# A minibinder against a betaproteobacterial helix-turn-helix protein

The starting design was a 92-residue minibinder that lay against a helix-turn-helix protein from Betaproteobacteria, mainly along its own second helix.

Target sequence: METEVNQPFTPLALETRSAIPTDAAAHHLNRKPQTLRAWACLENGAIRPIRINGRLAWPVAAIRALLNGDAQ

Starting design: MEEKAKELLKDIYREVKGSPLTMKTPNGIVRVADLSVDDPDFEDFMFRLADLNFNDEYSNDDYSDEEKEEASKIFAEWKKTGKLKEILKEAQ

A model of the two together, with the target as the first chain:
Amino acid sequence: METEVNQPFTPLALETRSAIPTDAAAHHLNRKPQTLRAWACLENGAIRPIRINGRLAWPVAAIRALLNGDAQ
Amino acid sequence: MEEKAKELLKDIYREVKGSPLTMKTPNGIVRVADLSVDDPDFEDFMFRLADLNFNDEYSNDDYSDEEKEEASKIFAEWKKTGKLKEILKEAQ
């Protein structure tokens, strides 16, 4: 699904957090949030999340690495 | 809450059936789309995915802590009683 009218996500270049929530990570990766959650359940996705207070957090450094052409 | 839980379960079922996701099983690595709804590994995956989708926050679809806890109990009961599998069969 393309993004809708409300896109409150910090641009990845300006992101200062070490890890971000699933919806923001999915936006940057051009994937559905369900896909990232499936990765978490299957533990075989492109990025491994961490848990903070029972929620998933996705490491920004890993997102940047993937987007910068580490997919060979 | 049960209506939302059913809708989510069916939506994620259809999403995973159209995806290239793979799963490790005792018989090797298989595509999730190729698993039967009767497969206990598939049922367990769908349970965990549905539970996670309710409990992990959306910026646009916030659920209260009560709603998240209620959903987790619903999915757990459905898995225990076999209703989860019945709902997945409805989504086919």

From helix 2, binder F45, L49 and L52 covered a patch formed by target R37, A38, C41, L42 and L56, and binder R48 hydrogen-bonded to the backbone of target C41. Target R37 also made a hydrogen bond with binder N53 and a salt bridge with binder D56. Outside that helix, binder L21 and M23 rested against target L42, binder T22 hydrogen-bonded to target N44, and binder E15 paired with target K32.

All structures and binding effects described here were computed, and none was measured. Each round made one or more replacements in the incumbent, the best design up to that point, and was judged against it.

## The polar edge at target K32 and Q34

Round 1 made E15D+N53T, and predicted binding was improved. In helix 1, the shorter D15 kept the salt bridge to target K32 but no longer lay against it. In helix 2, T53 stayed against target R37 while its hydrogen bond moved to target Q34. A hydrogen bond between binder T22 and target N44 was lost. The link to Q34 may have helped, although the replacements were not separated. Both were carried forward.

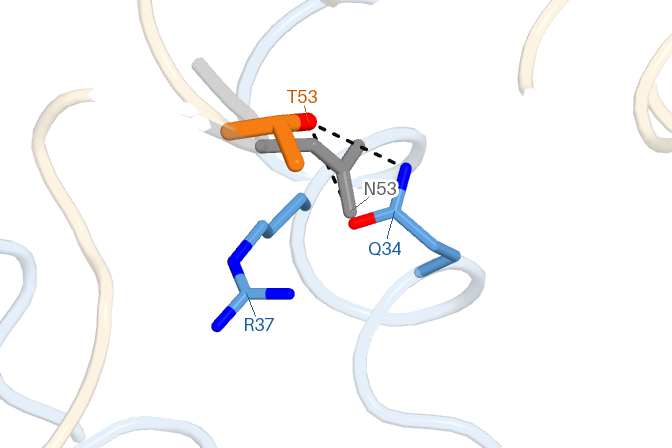
Binder N53T beside target Q34 and R37, with the old side chain gray, the new one orange and target residues blue. Each close-up shows one of several predicted models, with close polar atoms joined by dashes; some don't hold up in repeat predictions, and the text doesn't count them.

Round 2 tried D15S, which left predicted binding essentially unchanged. Serine gave up the salt bridge to target K32 and only grazed target Q34, suggesting that this ion pair contributed little. The incumbent kept D15.

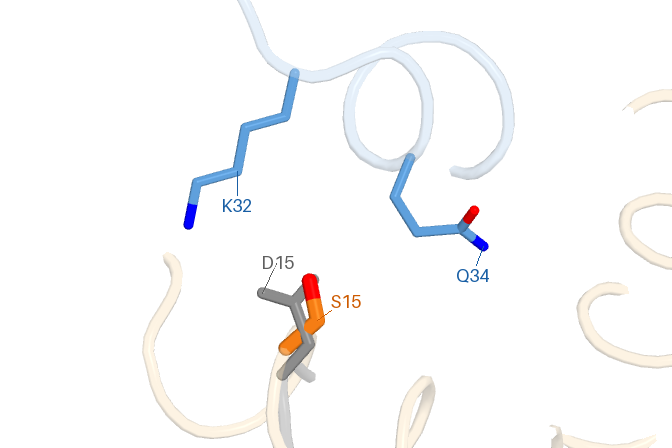
Binder D15S with target K32 and Q34.

## The patch around target A38 and the binder's loops

In round 3, L21F raised predicted affinity. Leucine in this loop had touched target A38 and L42. Phenylalanine kept both and reached target T35 as well, while binder F45 lost touch with A38. The larger ring probably covered this stretch of target helix more fully. F21 joined the incumbent.

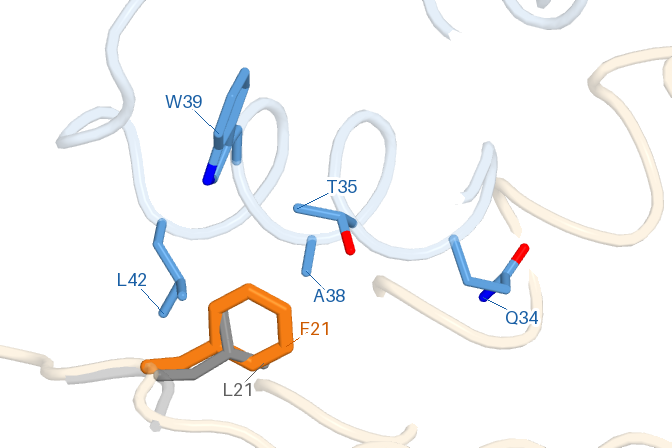
Binder L21F among target Q34, T35, A38, W39 and L42.

Round 4 combined D39S+L49N, and predicted affinity fell sharply. Binder loop position 39 had no lasting contact in either form. In helix 2, L49 had nestled against target R37, A38 and C41, whereas asparagine kept only C41 and hydrogen-bonded to target Q34. A new salt bridge from binder E57 to target R37 did not compensate. A polar amide in a largely nonpolar patch was the likelier cause, though it was not tested alone. Neither replacement was kept.

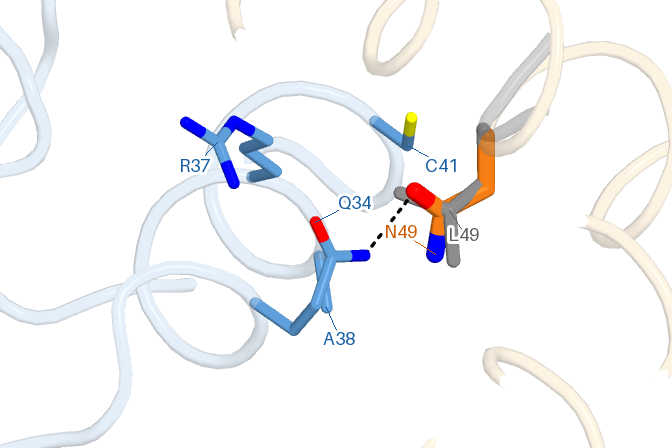
Binder L49N with target Q34, R37, A38 and C41.

With K4I+S59G in round 5, predicted binding was about the same. Neither position 4 in helix 1 nor loop position 59 engaged the target consistently, before or after. Binder F45 regained contact with target A38 to no evident benefit, and the incumbent stood.

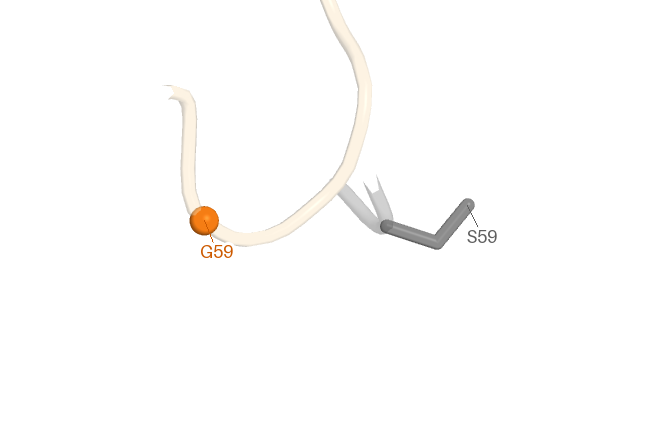
Binder S59G, with the old binder laid onto the new pose and no target residue near enough to draw.

Round 6 tested D61E, and predicted binding was effectively unchanged. Lengthening this loop acid brought no stable contact with the target. Binder R48 eased away from target C41, and binder Y58 from target D23, at no apparent cost. D61 stayed.

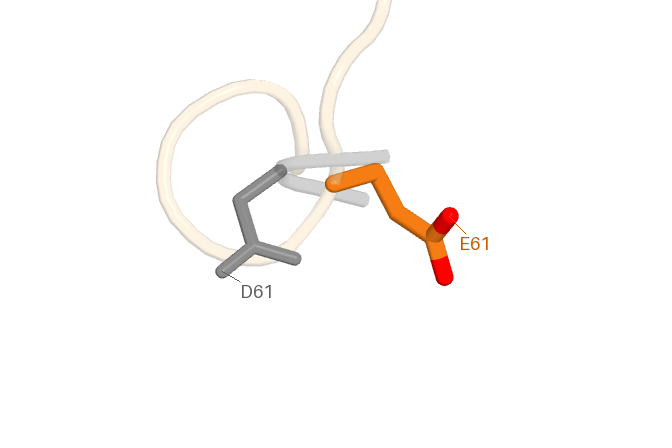
Binder D61E, with no target residue near enough to draw.

The replacement in round 7, F21V, reduced predicted binding. Valine reached only target A38, giving up T35 and L42, and the return of binder F45 to A38 did not make up for it. Phenylalanine, leucine and valine thus ranked in the order of how much of the target helix they spanned, which suggested that reach mattered in this loop. F21 was retained.

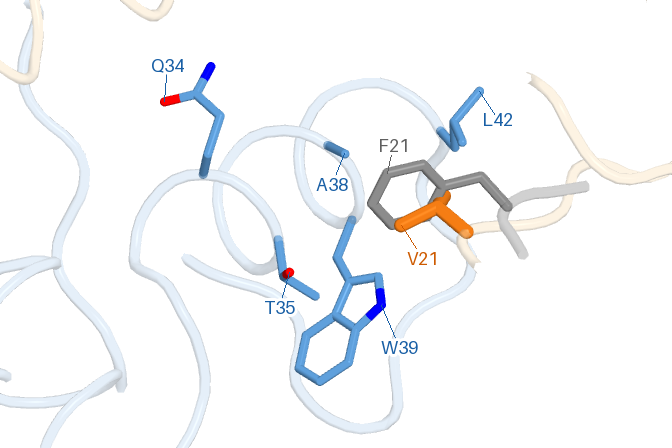
Binder F21V among target Q34, T35, A38, W39 and L42.

## Binder helix 2 along target R37

Round 8 introduced L52V, which was inferior by the score. Valine touched the same target residues as leucine had in the incumbent, R37, C41 and L56, and binder F45 picked up target A38. The contacts therefore did not explain the loss, though a shorter, β-branched side chain may have fitted less snugly or suited the helix less well. L52 remained.

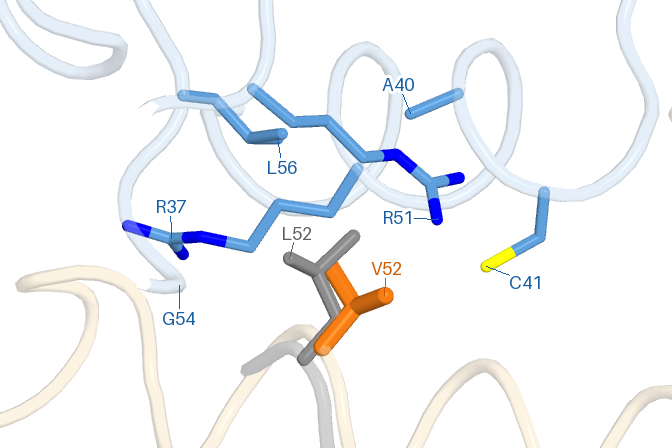
Binder L52V with target R37, A40, C41, R51, G54 and L56.

In round 9, E57K increased predicted affinity. This position at the end of helix 2 was marginal to the interface: glutamate brushed target R55, and lysine brushed target R37. Elsewhere, binder D56 and Y58 gained backbone hydrogen bonds to target R55 and binder D15 met target Q34, while binder R48, T53 and Y58 lost some packing. Charge attraction could not account for a lysine doing better near arginines, so the benefit may have come from a local backbone adjustment. K57 was carried forward.

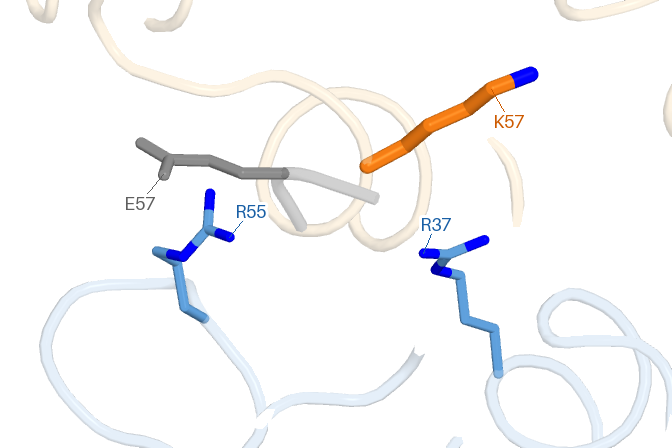
Binder E57K with target R37 and R55.

Round 10 made D56H, and predicted binding was greatly reduced. The aspartate had formed a salt bridge with target R37, hydrogen-bonded to target T22 and the backbone of target L56, and held target R55 through its own backbone. Histidine merely leaned on R55, and the neighbouring bond from binder Y58 disappeared too. A bulky, mostly neutral ring apparently could not stand in for a compact carboxylate. D56 was kept.

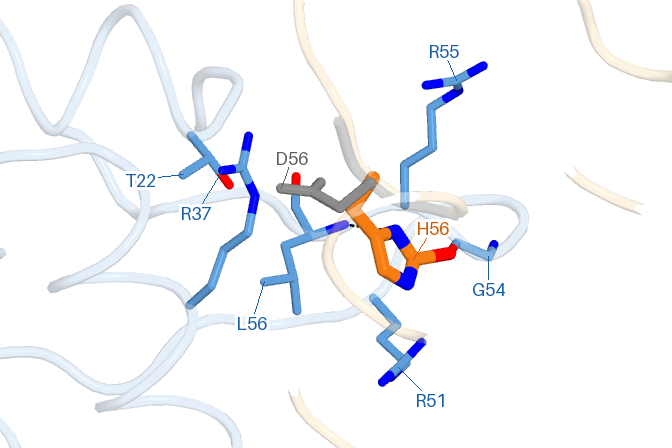
Binder D56H with target T22, R37, R51, G54, R55 and L56.

T53D followed in round 11, with a steep fall in predicted affinity. Aspartate stayed against target R37 and even formed a salt bridge with it, but the hydrogen bond to target Q34 was gone. With binder D56 already paired to that arginine, another carboxylate may have cost more in lost hydration than it returned. The incumbent kept T53.

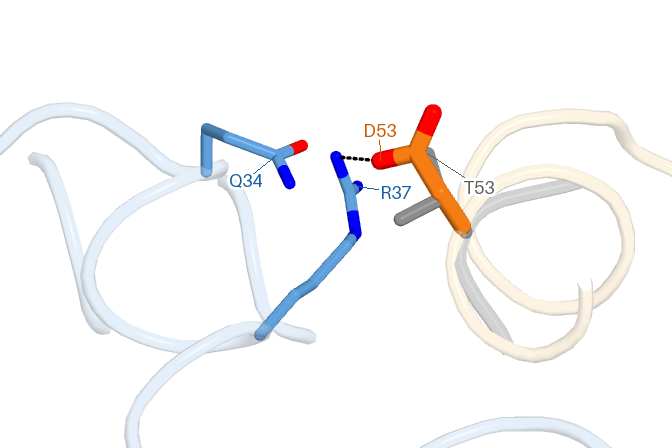
Binder T53D beside target Q34 and R37.

Round 12 tried T53V, which was far inferior by the score. Valine, similar in shape to threonine but lacking its hydroxyl, touched target Q34 and R37 without hydrogen-bonding. Hydrogen bonds from binder T22 to target N44 and from binder Y58 to target R55 also lapsed. Of asparagine, threonine, aspartate and valine, only threonine had bonded to Q34, which pointed to that bond as its advantage. Valine was not adopted.

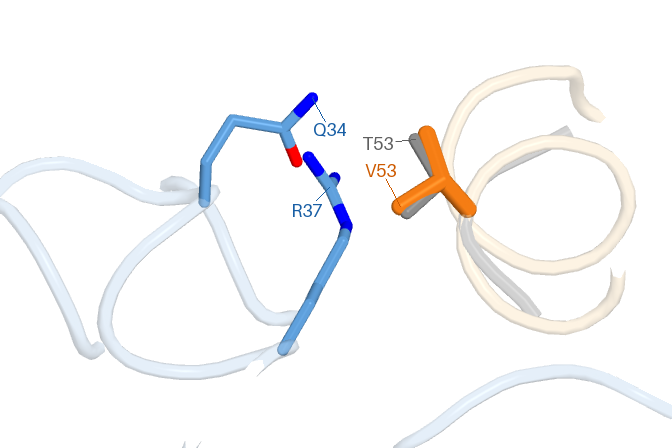
Binder T53V beside target Q34 and R37.

## The flanks at target C41 and R55

Round 13 paired F45V+K57V, and predicted affinity decreased greatly. Binder F45 had spanned target C41 and L42, but valine reached only L42. At position 57, valine skimmed target R37 much as lysine had. Binder M23 came away from target L42, and the backbone bonds from binder D56 and Y58 to target R55 were lost. New packing by binder R48, L52 and S59 did not offset this. Either replacement could have been responsible, and both were dropped.

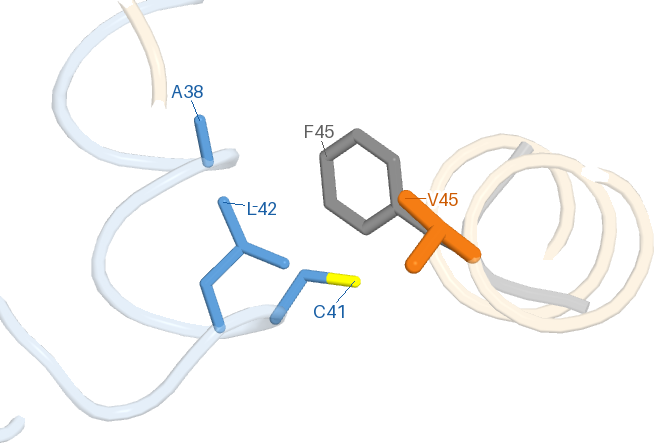
Binder F45V with target A38, C41 and L42.

In round 14, D56N+Y58F strongly reduced predicted binding. Although close to aspartate in size, asparagine lost the salt bridge and hydrogen bonds and made only glancing contact with target T22, R37 and L56. In the adjoining loop, F58 lay against target R55 without tyrosine's backbone bond. The result was consistent with a need for negative charge at binder position 56, though Y58F may have contributed. The incumbent stood.

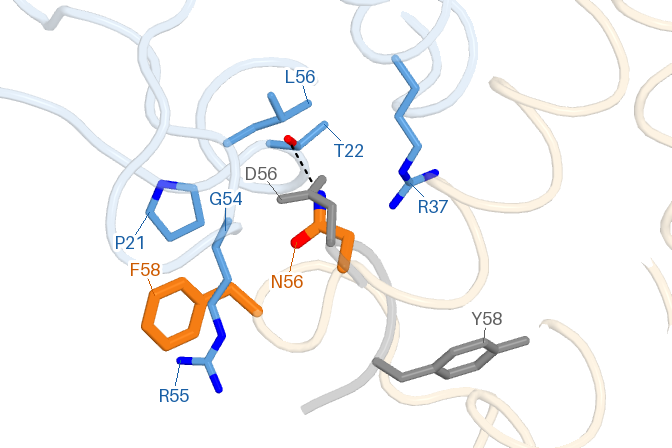
Binder D56N+Y58F with target P21, T22, R37, G54, R55 and L56.

Round 15 tested N55D, and predicted binding was more or less unchanged. This helix 2 residue stayed against target G54 and gained a salt bridge to target R51, which binder L52 now touched as well. As at binder position 15, an ion pair made little difference, perhaps because water competed for the charges. N55 was retained.

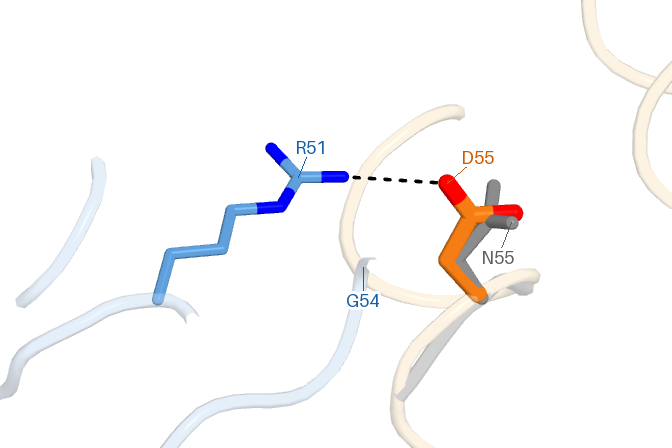
Binder N55D with target R51 and G54.

With D56S in round 16, predicted affinity fell a long way. The variant could not be placed reliably on the target, so its contacts could not be interpreted. Serine, short and uncharged, presumably could not reproduce the aspartate's links to target T22, R37 and L56. D56 stayed.

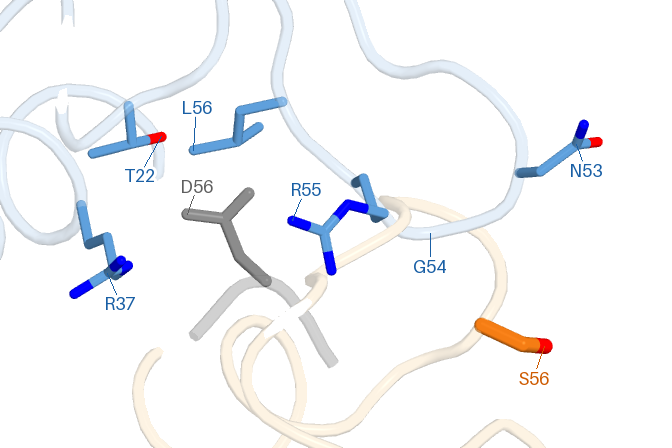
Binder D56S, laid onto the earlier design's pose, with target T22, R37, N53, G54, R55 and L56.

Round 17 made K57W+K68Q, a pair expected to reduce affinity. Glutamine in helix 3 removed a positive charge from beside target R55, in principle a relief, while tryptophan made no more than lysine's faint contact with target R37. The backbone bonds from binder D56 and Y58 to R55 were lost, as was the contact of binder D15 with target Q34. Those losses may have outweighed any relief, but the separate effects were unknown. Neither replacement was kept.

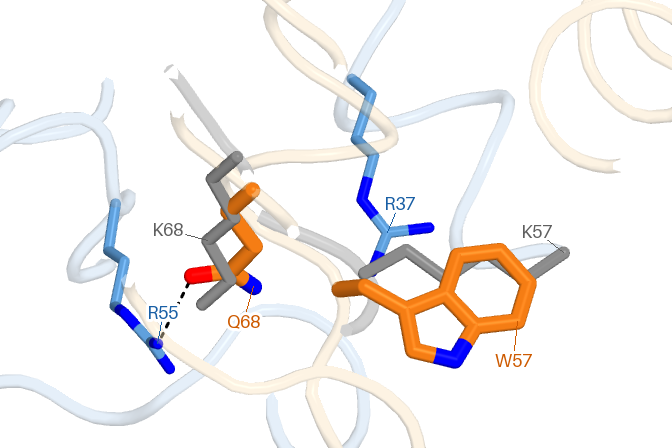
Binder K57W+K68Q with target R37 and R55.

For F45L+Y58W in round 18, predicted affinity decreased. Like valine before it, leucine at binder position 45 held target L42 but missed C41. W58 found no lasting contact, and the backbone bonds from binder positions 56 and 58 to target R55 disappeared. Both flanks lost contacts, so the decrease could not be assigned to one replacement. The incumbent remained.

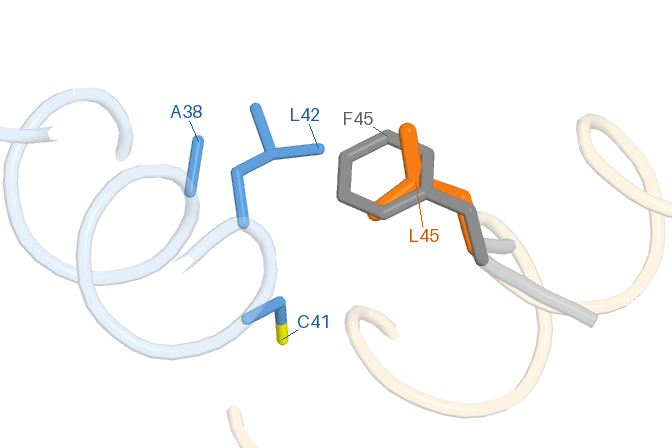
Binder F45L with target A38, C41 and L42.

Round 19 introduced K57Y, and predicted binding was reduced. Tyrosine, like lysine, scarcely met target R37. Binder R48 settled against target C41 and binder D15 left target Q34, but the backbone bonds to target R55 survived. These small shifts did not clearly explain the result. K57 was retained.

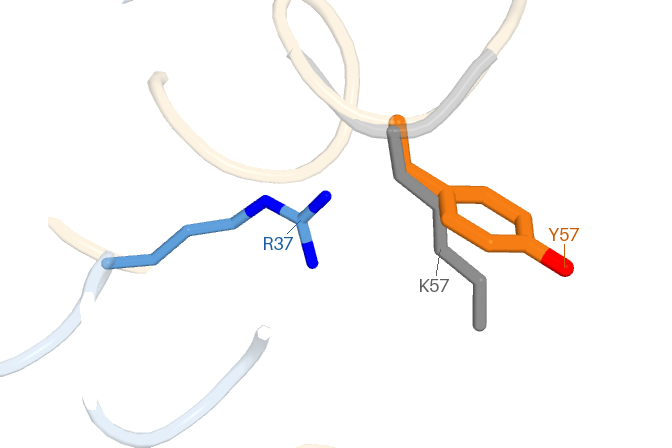
Binder K57Y with target R37.

## The whole interface

The best design overall came from round 9 and carried E15D+L21F+N53T+E57K. Its predicted binding was greatly improved over the start, and its interface was modelled with confidence.

Final design: MEEKAKELLKDIYRDVKGSPFTMKTPNGIVRVADLSVDDPDFEDFMFRLADLTFNDKYSNDDYSDEEKEEASKIFAEWKKTGKLKEILKEAQ

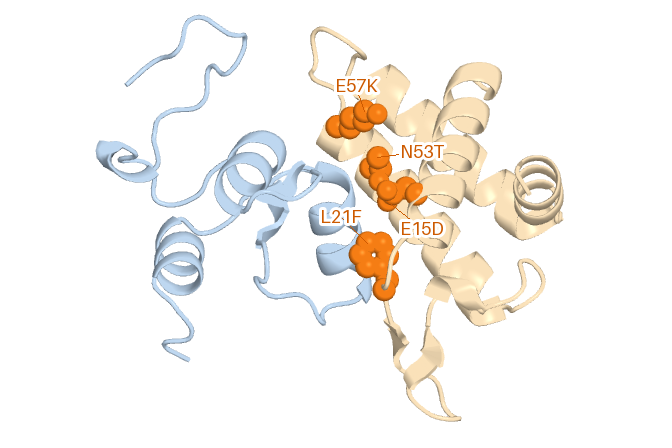
The final complex, with the target pale blue, the binder pale orange and the side chains that differ from the start as orange spheres.

The predictions favored a binder that met the area around target R37 with specific polar groups. Binder position 56 called for aspartate, which paired with R37 and hydrogen-bonded to target T22 and the L56 backbone. Every design with histidine, asparagine or serine there fared far worse. Binder position 53 called for threonine, probably for its hydrogen bond to target Q34.

Beside that polar centre, the predictions favored broad nonpolar coverage. Binder F21 spanned target T35, A38 and L42, and leucine outperformed valine at binder position 52. Binder F45 and L49 also appeared worth keeping, although that evidence came only from paired replacements. At the end of helix 2, lysine was the preferred residue at position 57, and its arrival coincided with backbone bonds from binder D56 and Y58 to target R55.

Salt bridges to target K32 or R51 made little predicted difference, as did the replacements at binder positions 4, 59 and 61. The changes to avoid, by these predictions, were smaller or polar side chains over the nonpolar patch, aromatic residues at binder position 57, an acid or a purely nonpolar side chain at position 53, and loss of the carboxylate at position 56.